The site on the gamma-butyrobetaine hydroxylase-like N-terminal domain-containing protein from Alphaproteobacteria poses a problem of mixed chemistry. Acidic and basic side chains lie close together among small hydrophobic patches and exposed backbone, so a group that suits one neighbor may repel the next. The binder is an antibody Fv, numbered sequentially along each chain. All structures and binding effects described here are computed, and however reasonable they look, none has been measured.

Target: MSSNRNKKKYPLEISYSKKNKTLTVFFSNDENYKLSAEYLRISSPSAEVQTHNPQTRLFVPGKRYVDISNIEKVGNYAIRIVFNDGHDTGIYTWEYLYELGSDFEKNWNTYTKGLEKRNLSRELG

Starting Fv: VH: QVQLVQSGAEVKKPGASVKVSCKASGYSFKNANDHWVRQAPGQGLEWMGTIYLYTGIANYAQKFQGRVSMTRDTSTSTVYMELSSLRYEDTAVYYCARQVYGQGDDFKWSSKLIRWYWGQGTLVTVSS VL: QSVLTQPASVSGSPGQSITISCTGTSSNIGEYYAVSWYQQHPGKAPKLMIYEDSKRPSGVSSRFSGSKSGNTASLTISGLQAEDEADYYCFSDAGIETYVFGGGTKLTVL

Structure prediction before any mutation:
Amino acid sequence: MSSNRNKKKYPLEISYSKKNKTLTVFFSNDENYKLSAEYLRISSPSAEVQTHNPQTRLFVPGKRYVDISNIEKVGNYAIRIVFNDGHDTGIYTWEYLYELGSDFEKNWNTYTKGLEKRNLSRELG
Amino acid sequence: QVQLVQSGAEVKKPGASVKVSCKASGYSFKNANDHWVRQAPGQGLEWMGTIYLYTGIANYAQKFQGRVSMTRDTSTSTVYMELSSLRYEDTAVYYCARQVYGQGDDFKWSSKLIRWYWGQGTLVTVSS
Amino acid sequence: QSVLTQPASVSGSPGQSITISCTGTSSNIGEYYAVSWYQQHPGKAPKLMIYEDSKRPSGVSSRFSGSKSGNTASLTISGLQAEDEADYYCFSDAGIETYVFGGGTKLTVL
Repeated sequence: MSSNRNKKKYPLEISYSKKNKTLTVFFSNDENYKLSAEYLRISSPSAEVQTHNPQTRLFVPGKRYVDISNIEKVGNYAIRIVFNDGHDTGIYTWEYLYELGSDFEKNWNTYTKGLEKRNLSRELG
Repeated sequence: QVQLVQSGAEVKKPGASVKVSCKASGYSFKNANDHWVRQAPGQGLEWMGTIYLYTGIANYAQKFQGRVSMTRDTSTSTVYMELSSLRYEDTAVYYCARQVYGQGDDFKWSSKLIRWYWGQGTLVTVSS
Repeated sequence: QSVLTQPASVSGSPGQSITISCTGTSSNIGEYYAVSWYQQHPGKAPKLMIYEDSKRPSGVSSRFSGSKSGNTASLTISGLQAEDEADYYCFSDAGIETYVFGGGTKLTVL
């Protein structure tokens, strides 16, 4: 039986460019996603941002210019991202990074509309 | 080239603790982590845990959970491994080994690249 | 027992070629995970001989070569010499937040 095409999606390479403020993730299925520091910050999987109750979800404003200070590889399953605003509690699994890449349009629209509805902005206040 | 220098050999009694240091002169803690690996006489290599040097967060192998502590001092660029409640079976050479991800401030990792830079080892002997 | 299986010992005569195997699973040696090989002489720190399955660091003899097929990695030493007598360990990721060495193979040069 030859079945080598249906493998779990995981990254073959991850890089962060401080110049572009962009995390690039190249996955095993040949998909390549570019994730901005802002998008990563507002999508942080930490309990501070991603509450257990969808009705109380936090739409974090003022992150348009955020940068990443450091990235730490956690085992063989995730990265920890340290942002220059002091947020460092987000552990981004390979699965979550893939989800962020593949669902960008939906997630970004939800975020920007969430800010608008609450009279909040991406800009520093 | 990263060069890691460890503290000297130690002799300890059962029940004591030992703290081994590991230093790389002139090297940043950005995009770097240290592993600690030990080798008992006549035995293979055993991974003990990892400390992420920028944040100071550490993960320990289950076997050592509760007895091992890994810390770093950014002002001296020194990493420490402390093993408590020593037993005769803890007699081993203890190695620090470092991974560095990327160049300068840019992060880069590949699933096909695993490169450790090893210290010279520290013999810890547990005897009464 | 290590999740990476190596033979306990291998032997060869000077000038021969020998191969040391390291067998694991798709989660630690498979297509996407790099395998390294370390040589260790008694009383010394491990020395990296092969990384990224088949690449040699600067200063490592071309007599050492590595390969990987499926879930098995192989270290081949050609033109065997007395100084090759040592312990050899494969190394790879073992899953979530862990790393593993193979159990080690003692190479004897007869």

## Candidate 1

Heavy Y54S/Y101R replaces two tyrosines, the first resting on target S69, N70 and V82, the second on target K73. The pair is predicted to diminish binding greatly. No reliable placement of the Fv emerges, so contacts cannot explain the loss.

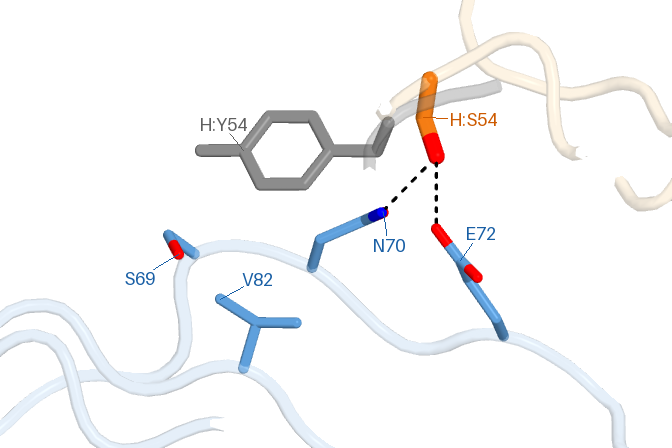
Heavy Y54S is shown with the old side chain gray, the new one orange, and target S69, N70, E72 and V82 blue. The close-ups each come from a single predicted structure, whose polar contacts are dashed; the text goes by what most predictions agree on, which may be fewer bonds.

## Candidate 2

Heavy I57R changes a residue lying against target R80, and light A34G one with no lasting target contact. Together they are expected to help, and both are kept. Heavy R57 forms a salt bridge with target D88, which may outweigh its closeness to the positive target R80. Its share cannot be separated from that of the glycine.

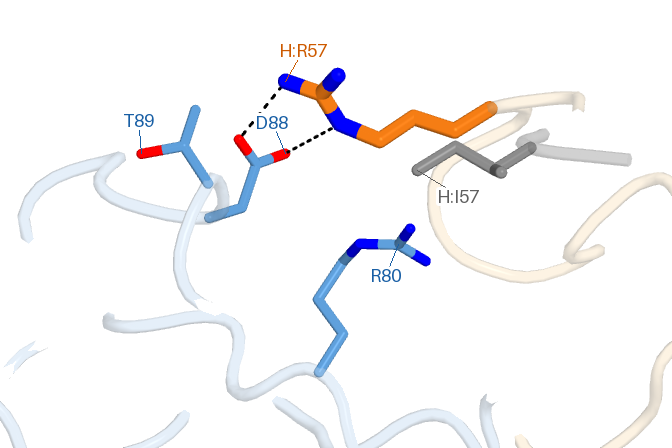
Heavy I57R is shown with target R80, D88 and T89.

## Candidate 3

Light Y33P replaces a tyrosine that only grazes target Y77. The result is a predicted gain over candidate 2, and the proline is carried forward. It rests against target Y10, and its restricted backbone may hold CDR-L1 in a favorable shape.

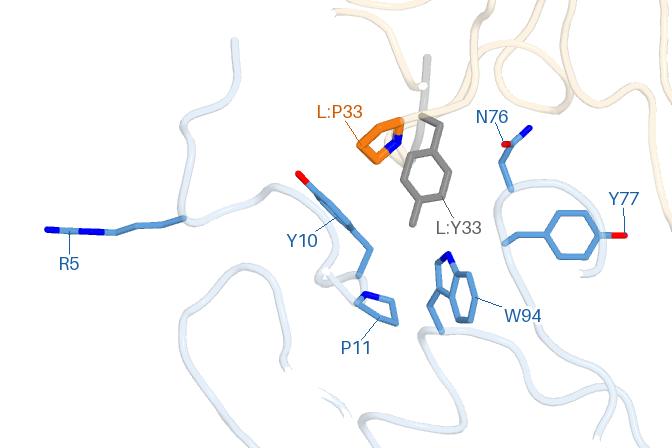
Light Y33P appears with target Y10, N76, Y77 and W94.

## Candidate 4

Heavy Q99E/I114Y alters two residues in marginal contact with target K73, while light E31R reverses a charge beside target K8. The set is predicted to boost binding and becomes the best design so far. Heavy E99 forms a salt bridge with target K73, whereas heavy Y114 makes no steady contact. Light R31 meets target Y77 and hydrogen-bonds through its backbone to target K8. Either set of new contacts could underlie the gain.

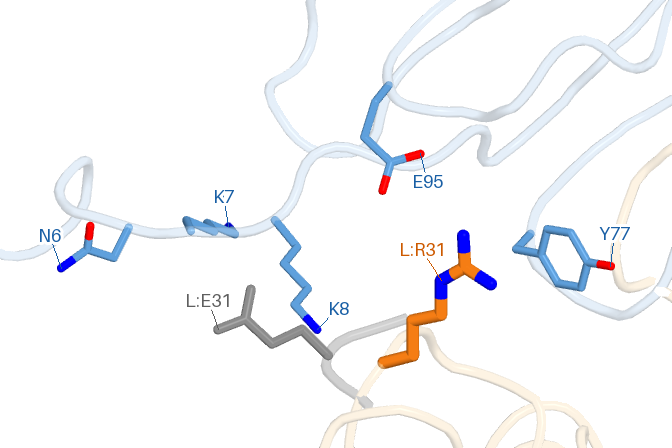
Light E31R is shown near target K8, Y77 and E95.

## Candidate 5

Heavy Y52E/E99W comes with light D93H. Heavy Y52 covers target E72, V74 and R80, heavy E99 pairs with target K73, and light D93 hydrogen-bonds to target N76. A large loss is predicted relative to candidate 4. Heavy E52 puts negative charge beside target E72, heavy W99 trades the salt bridge for packing, and light H93 loses the hydrogen bonds. Each may contribute.

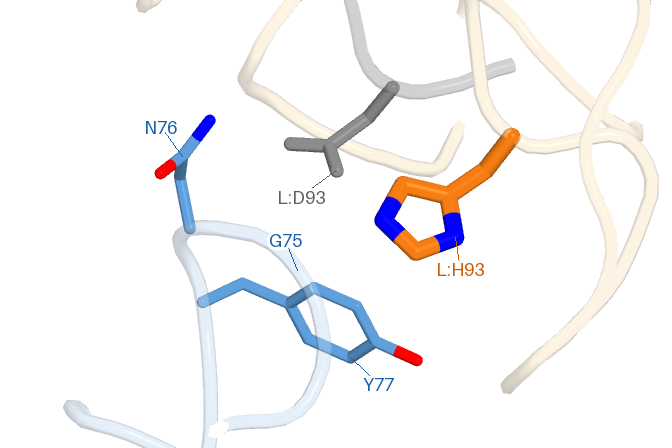
Light D93H appears with target G75, N76 and Y77.

## Candidate 6

Heavy Y52L removes the ring over target E72, V74 and R80. Light Y32F alters a tyrosine that contacts target K8, Y10, Y77 and W94 and hydrogen-bonds to target E95. The combination is expected to hurt. The leucine retains only target E72, and the phenylalanine only target Y10, suggesting that the missing hydroxyl helps seat the light-chain ring.

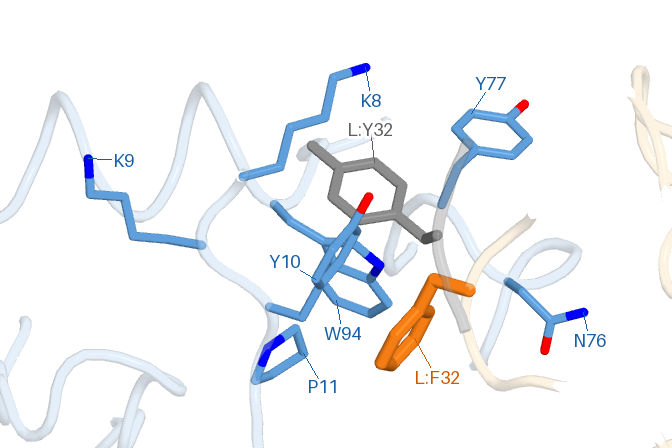
Light Y32F is shown among target K8, Y10, Y77 and W94.

## Candidate 7

Heavy S110Y enlarges a residue touching target E13. Predicted binding is essentially unchanged, and the serine stays. The tyrosine touches the same glutamate, so its ring apparently finds nothing more to engage.

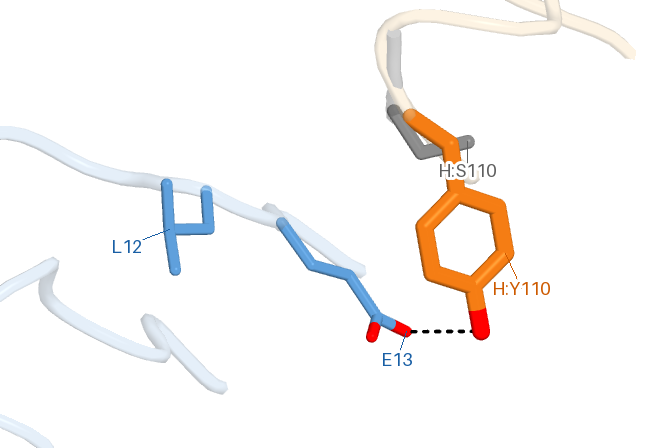
Heavy S110Y appears beside target L12 and E13.

## Candidate 8

Heavy F107Y is combined with light R31D/P33Y. Heavy F107 contacts target I71 and the backbone of target Y16, light R31 engages target K8 and Y77, and light P33 meets target Y10. Predicted binding falls sharply. Yet heavy Y107 adds target I14, light D31 forms a salt bridge with target K8, and light Y33 reaches target N76 and W94. These contacts do not explain the loss, though vanished hydrogen bonds from the light backbone to target K8 may matter.

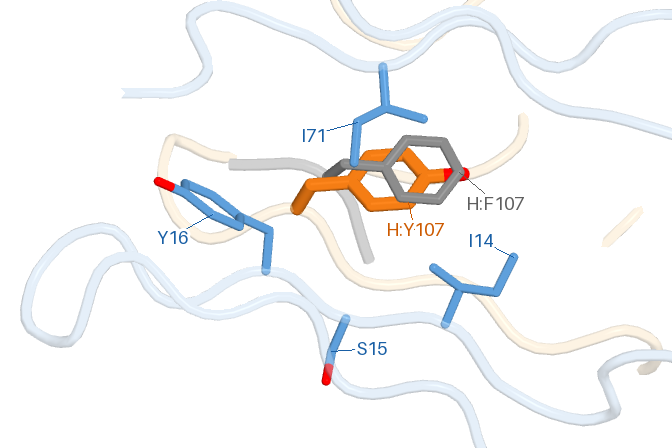
Heavy F107Y is shown with target I14, Y16 and I71.

## Candidate 9

Heavy Y101R/K108R accompanies light E97Y. Heavy Y101 lies on target E72 and K73, heavy K108 skims target I14 and S15, and light E97 forms a salt bridge with target R80. The replacements are expected to hurt severely. Heavy R101 brings positive charge close to target K73, and light Y97 gives up the bridge while gaining contact with target I91. A new bridge from heavy R108 to target E13 apparently cannot compensate.

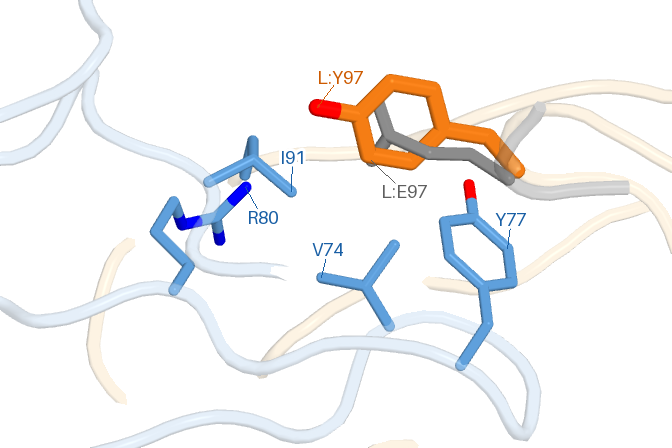
Light E97Y appears with target V74, Y77, R80 and I91.

## Candidate 10

Heavy T55R replaces a hydrogen-bond partner of target E72, and light I96A shortens a residue brushing target Y77. No appreciable change is predicted, and neither is kept. Heavy R55 forms salt bridges with target E72 and D88, while the light A96 backbone bonds to target Y77. Repulsion from nearby target R80 and the loss of the threonine's hydrogen bonds may cancel these additions.

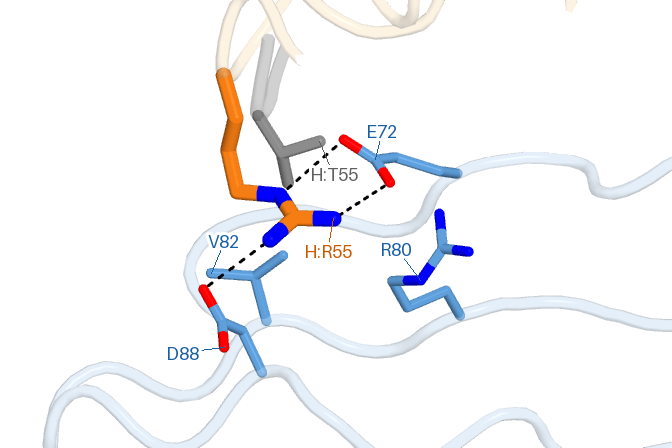
Heavy T55R is shown with target E72, R80, V82 and D88.

## Candidate 11

Heavy Y52L/Y54K exchanges two rings that together span target S69, N70, E72, V74, R80 and V82. The predicted loss is large. The leucine contacts only target E72, and the lysine only target N70. Reduced coverage of this surface is a likely cause, consistent with candidate 1, which also lacks heavy Y54.

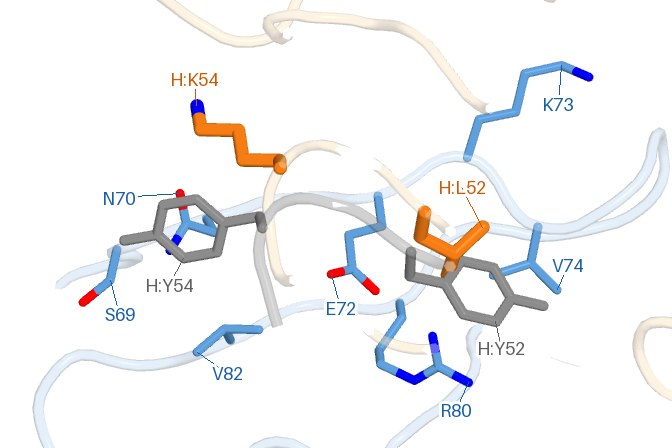
Heavy Y52L/Y54K appears with target N70, E72, V74, R80 and V82.

## Candidate 12

Heavy Y52W/F107M/W109F changes the ring over target E72, V74 and R80, along with two residues that pair with the backbone of target Y16 and I14. Binding is expected to hold level, and the set is not adopted. Heavy W52 still covers target E72 and V74, and heavy M107 and F109 keep the backbone bonds while contacting target I71. Bulky hydrophobic substitutes thus seem acceptable.

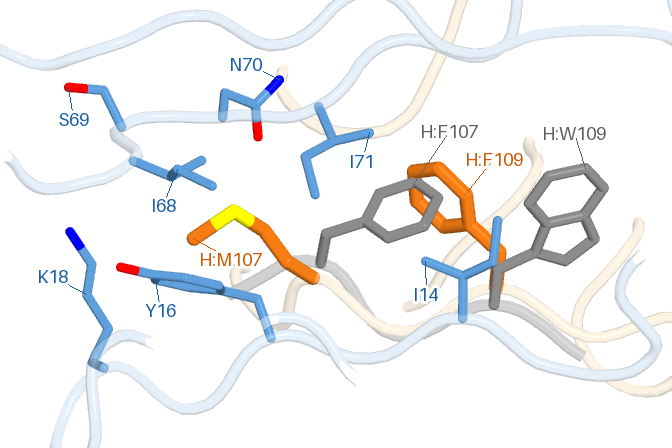
Heavy F107M/W109F is shown with target I14, Y16, K18 and I71.

## Candidate 13

Heavy D106S removes an acid resting against target K18. The predicted effect is neutral, and the aspartate remains. The serine only brushes target Y16, which suggests that the lysine contact contributes little.

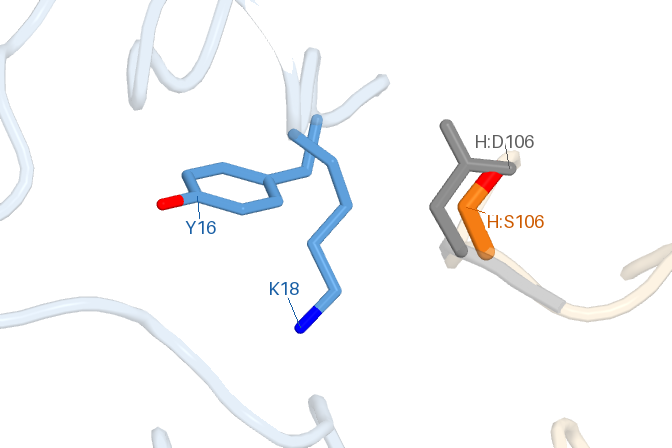
Heavy D106S appears beside target Y16 and K18.

## Candidate 14

Heavy L53K alters a residue scarcely reaching target E72, and light D93L one that lies along target G75, N76 and Y77. The pair is predicted to diminish binding steeply. The Fv shifts, heavy K53 stays marginal, and light L93 keeps only target Y77. As in candidate 5, lost hydrogen bonds to target N76 are a plausible cause, though not an isolated one.

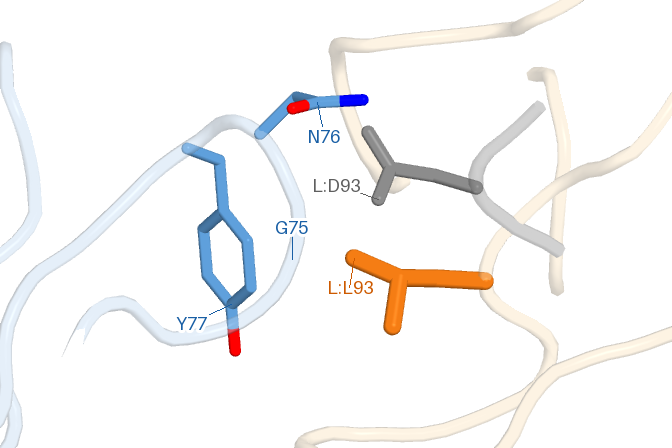
Light D93L is shown with target G75, N76 and Y77.

## Candidate 15

Heavy Y52I/T55S changes two neighbors of target E72, one covering it and one hydrogen-bonding to it. A predicted loss follows. The isoleucine misses target V74 and R80, and the serine hardly reaches target E72, so the smaller side chains probably leave this patch poorly filled.

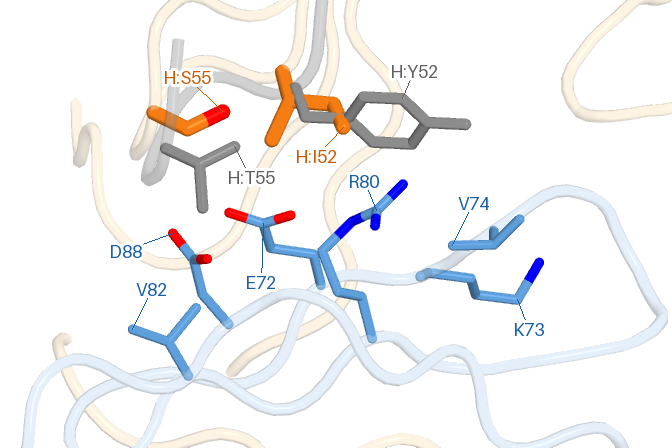
Heavy Y52I/T55S appears with target E72, V74 and R80.

## Candidate 16

Heavy Y52W/Y101F swaps rings lying over target E72, K73, V74 and R80, while light R31K alters a partner of target K8 and Y77. Predicted binding roughly matches the best design so far, which is retained. Both new rings stay on the target, and light K31 keeps the backbone bond to target K8, so conserved chemistry probably explains the tolerance. The heavy E99 salt bridge disappears, suggesting it is dispensable in this setting.

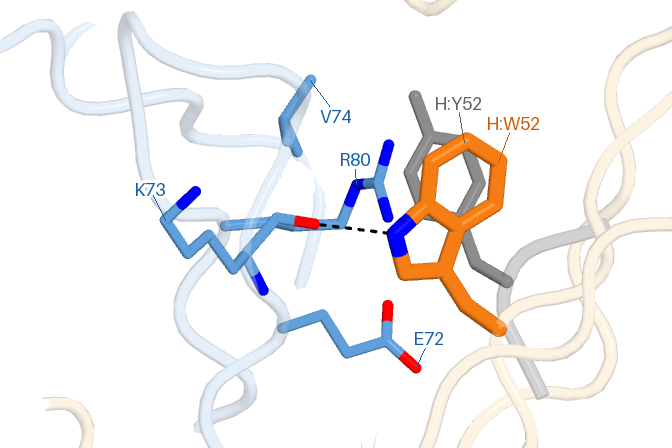
Heavy Y52W is shown with target E72, K73, V74 and R80.

## Final design

Candidate 4 is the best overall, with a large predicted gain over the start. It carries heavy I57R/Q99E/I114Y and light E31R/Y33P/A34G.

Final Fv: VH: QVQLVQSGAEVKKPGASVKVSCKASGYSFKNANDHWVRQAPGQGLEWMGTIYLYTGRANYAQKFQGRVSMTRDTSTSTVYMELSSLRYEDTAVYYCAREVYGQGDDFKWSSKLYRWYWGQGTLVTVSS VL: QSVLTQPASVSGSPGQSITISCTGTSSNIGRYPGVSWYQQHPGKAPKLMIYEDSKRPSGVSSRFSGSKSGNTASLTISGLQAEDEADYYCFSDAGIETYVFGGGTKLTVL

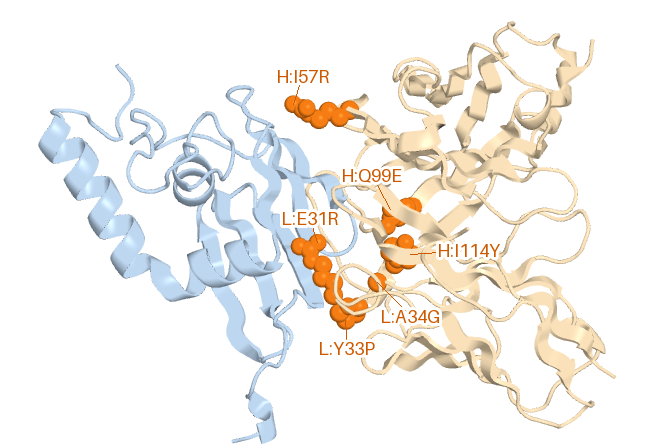
The whole final complex shows the target in pale blue, the binder in pale orange, and side chains that differ from the start as orange spheres.

## What the target wants

The predictions favor aromatic side chains at heavy 52, 54 and 101, covering the target strand from S69 to V74. Heavy 107 and 109 suit bulky hydrophobic residues whose backbones pair with target Y16 and I14. On the light chain, the favored choices are tyrosine at 32, a basic residue at 31 and proline at 33, the only replacement with a predicted gain shown on its own.

Around this packing, the favored polar pairs are light D93 with target N76, light E97 with target R80, heavy R57 with target D88 and, less certainly, heavy E99 with target K73. Heavy 106 and 110 appear tolerant.

The predictions argue against non-aromatic residues at heavy 52 and 54, against like charges such as heavy E52 beside target E72 or heavy R101 beside target K73, and against removing the acids at light 93 and 97. These warnings come from combined replacements, so each is an inference.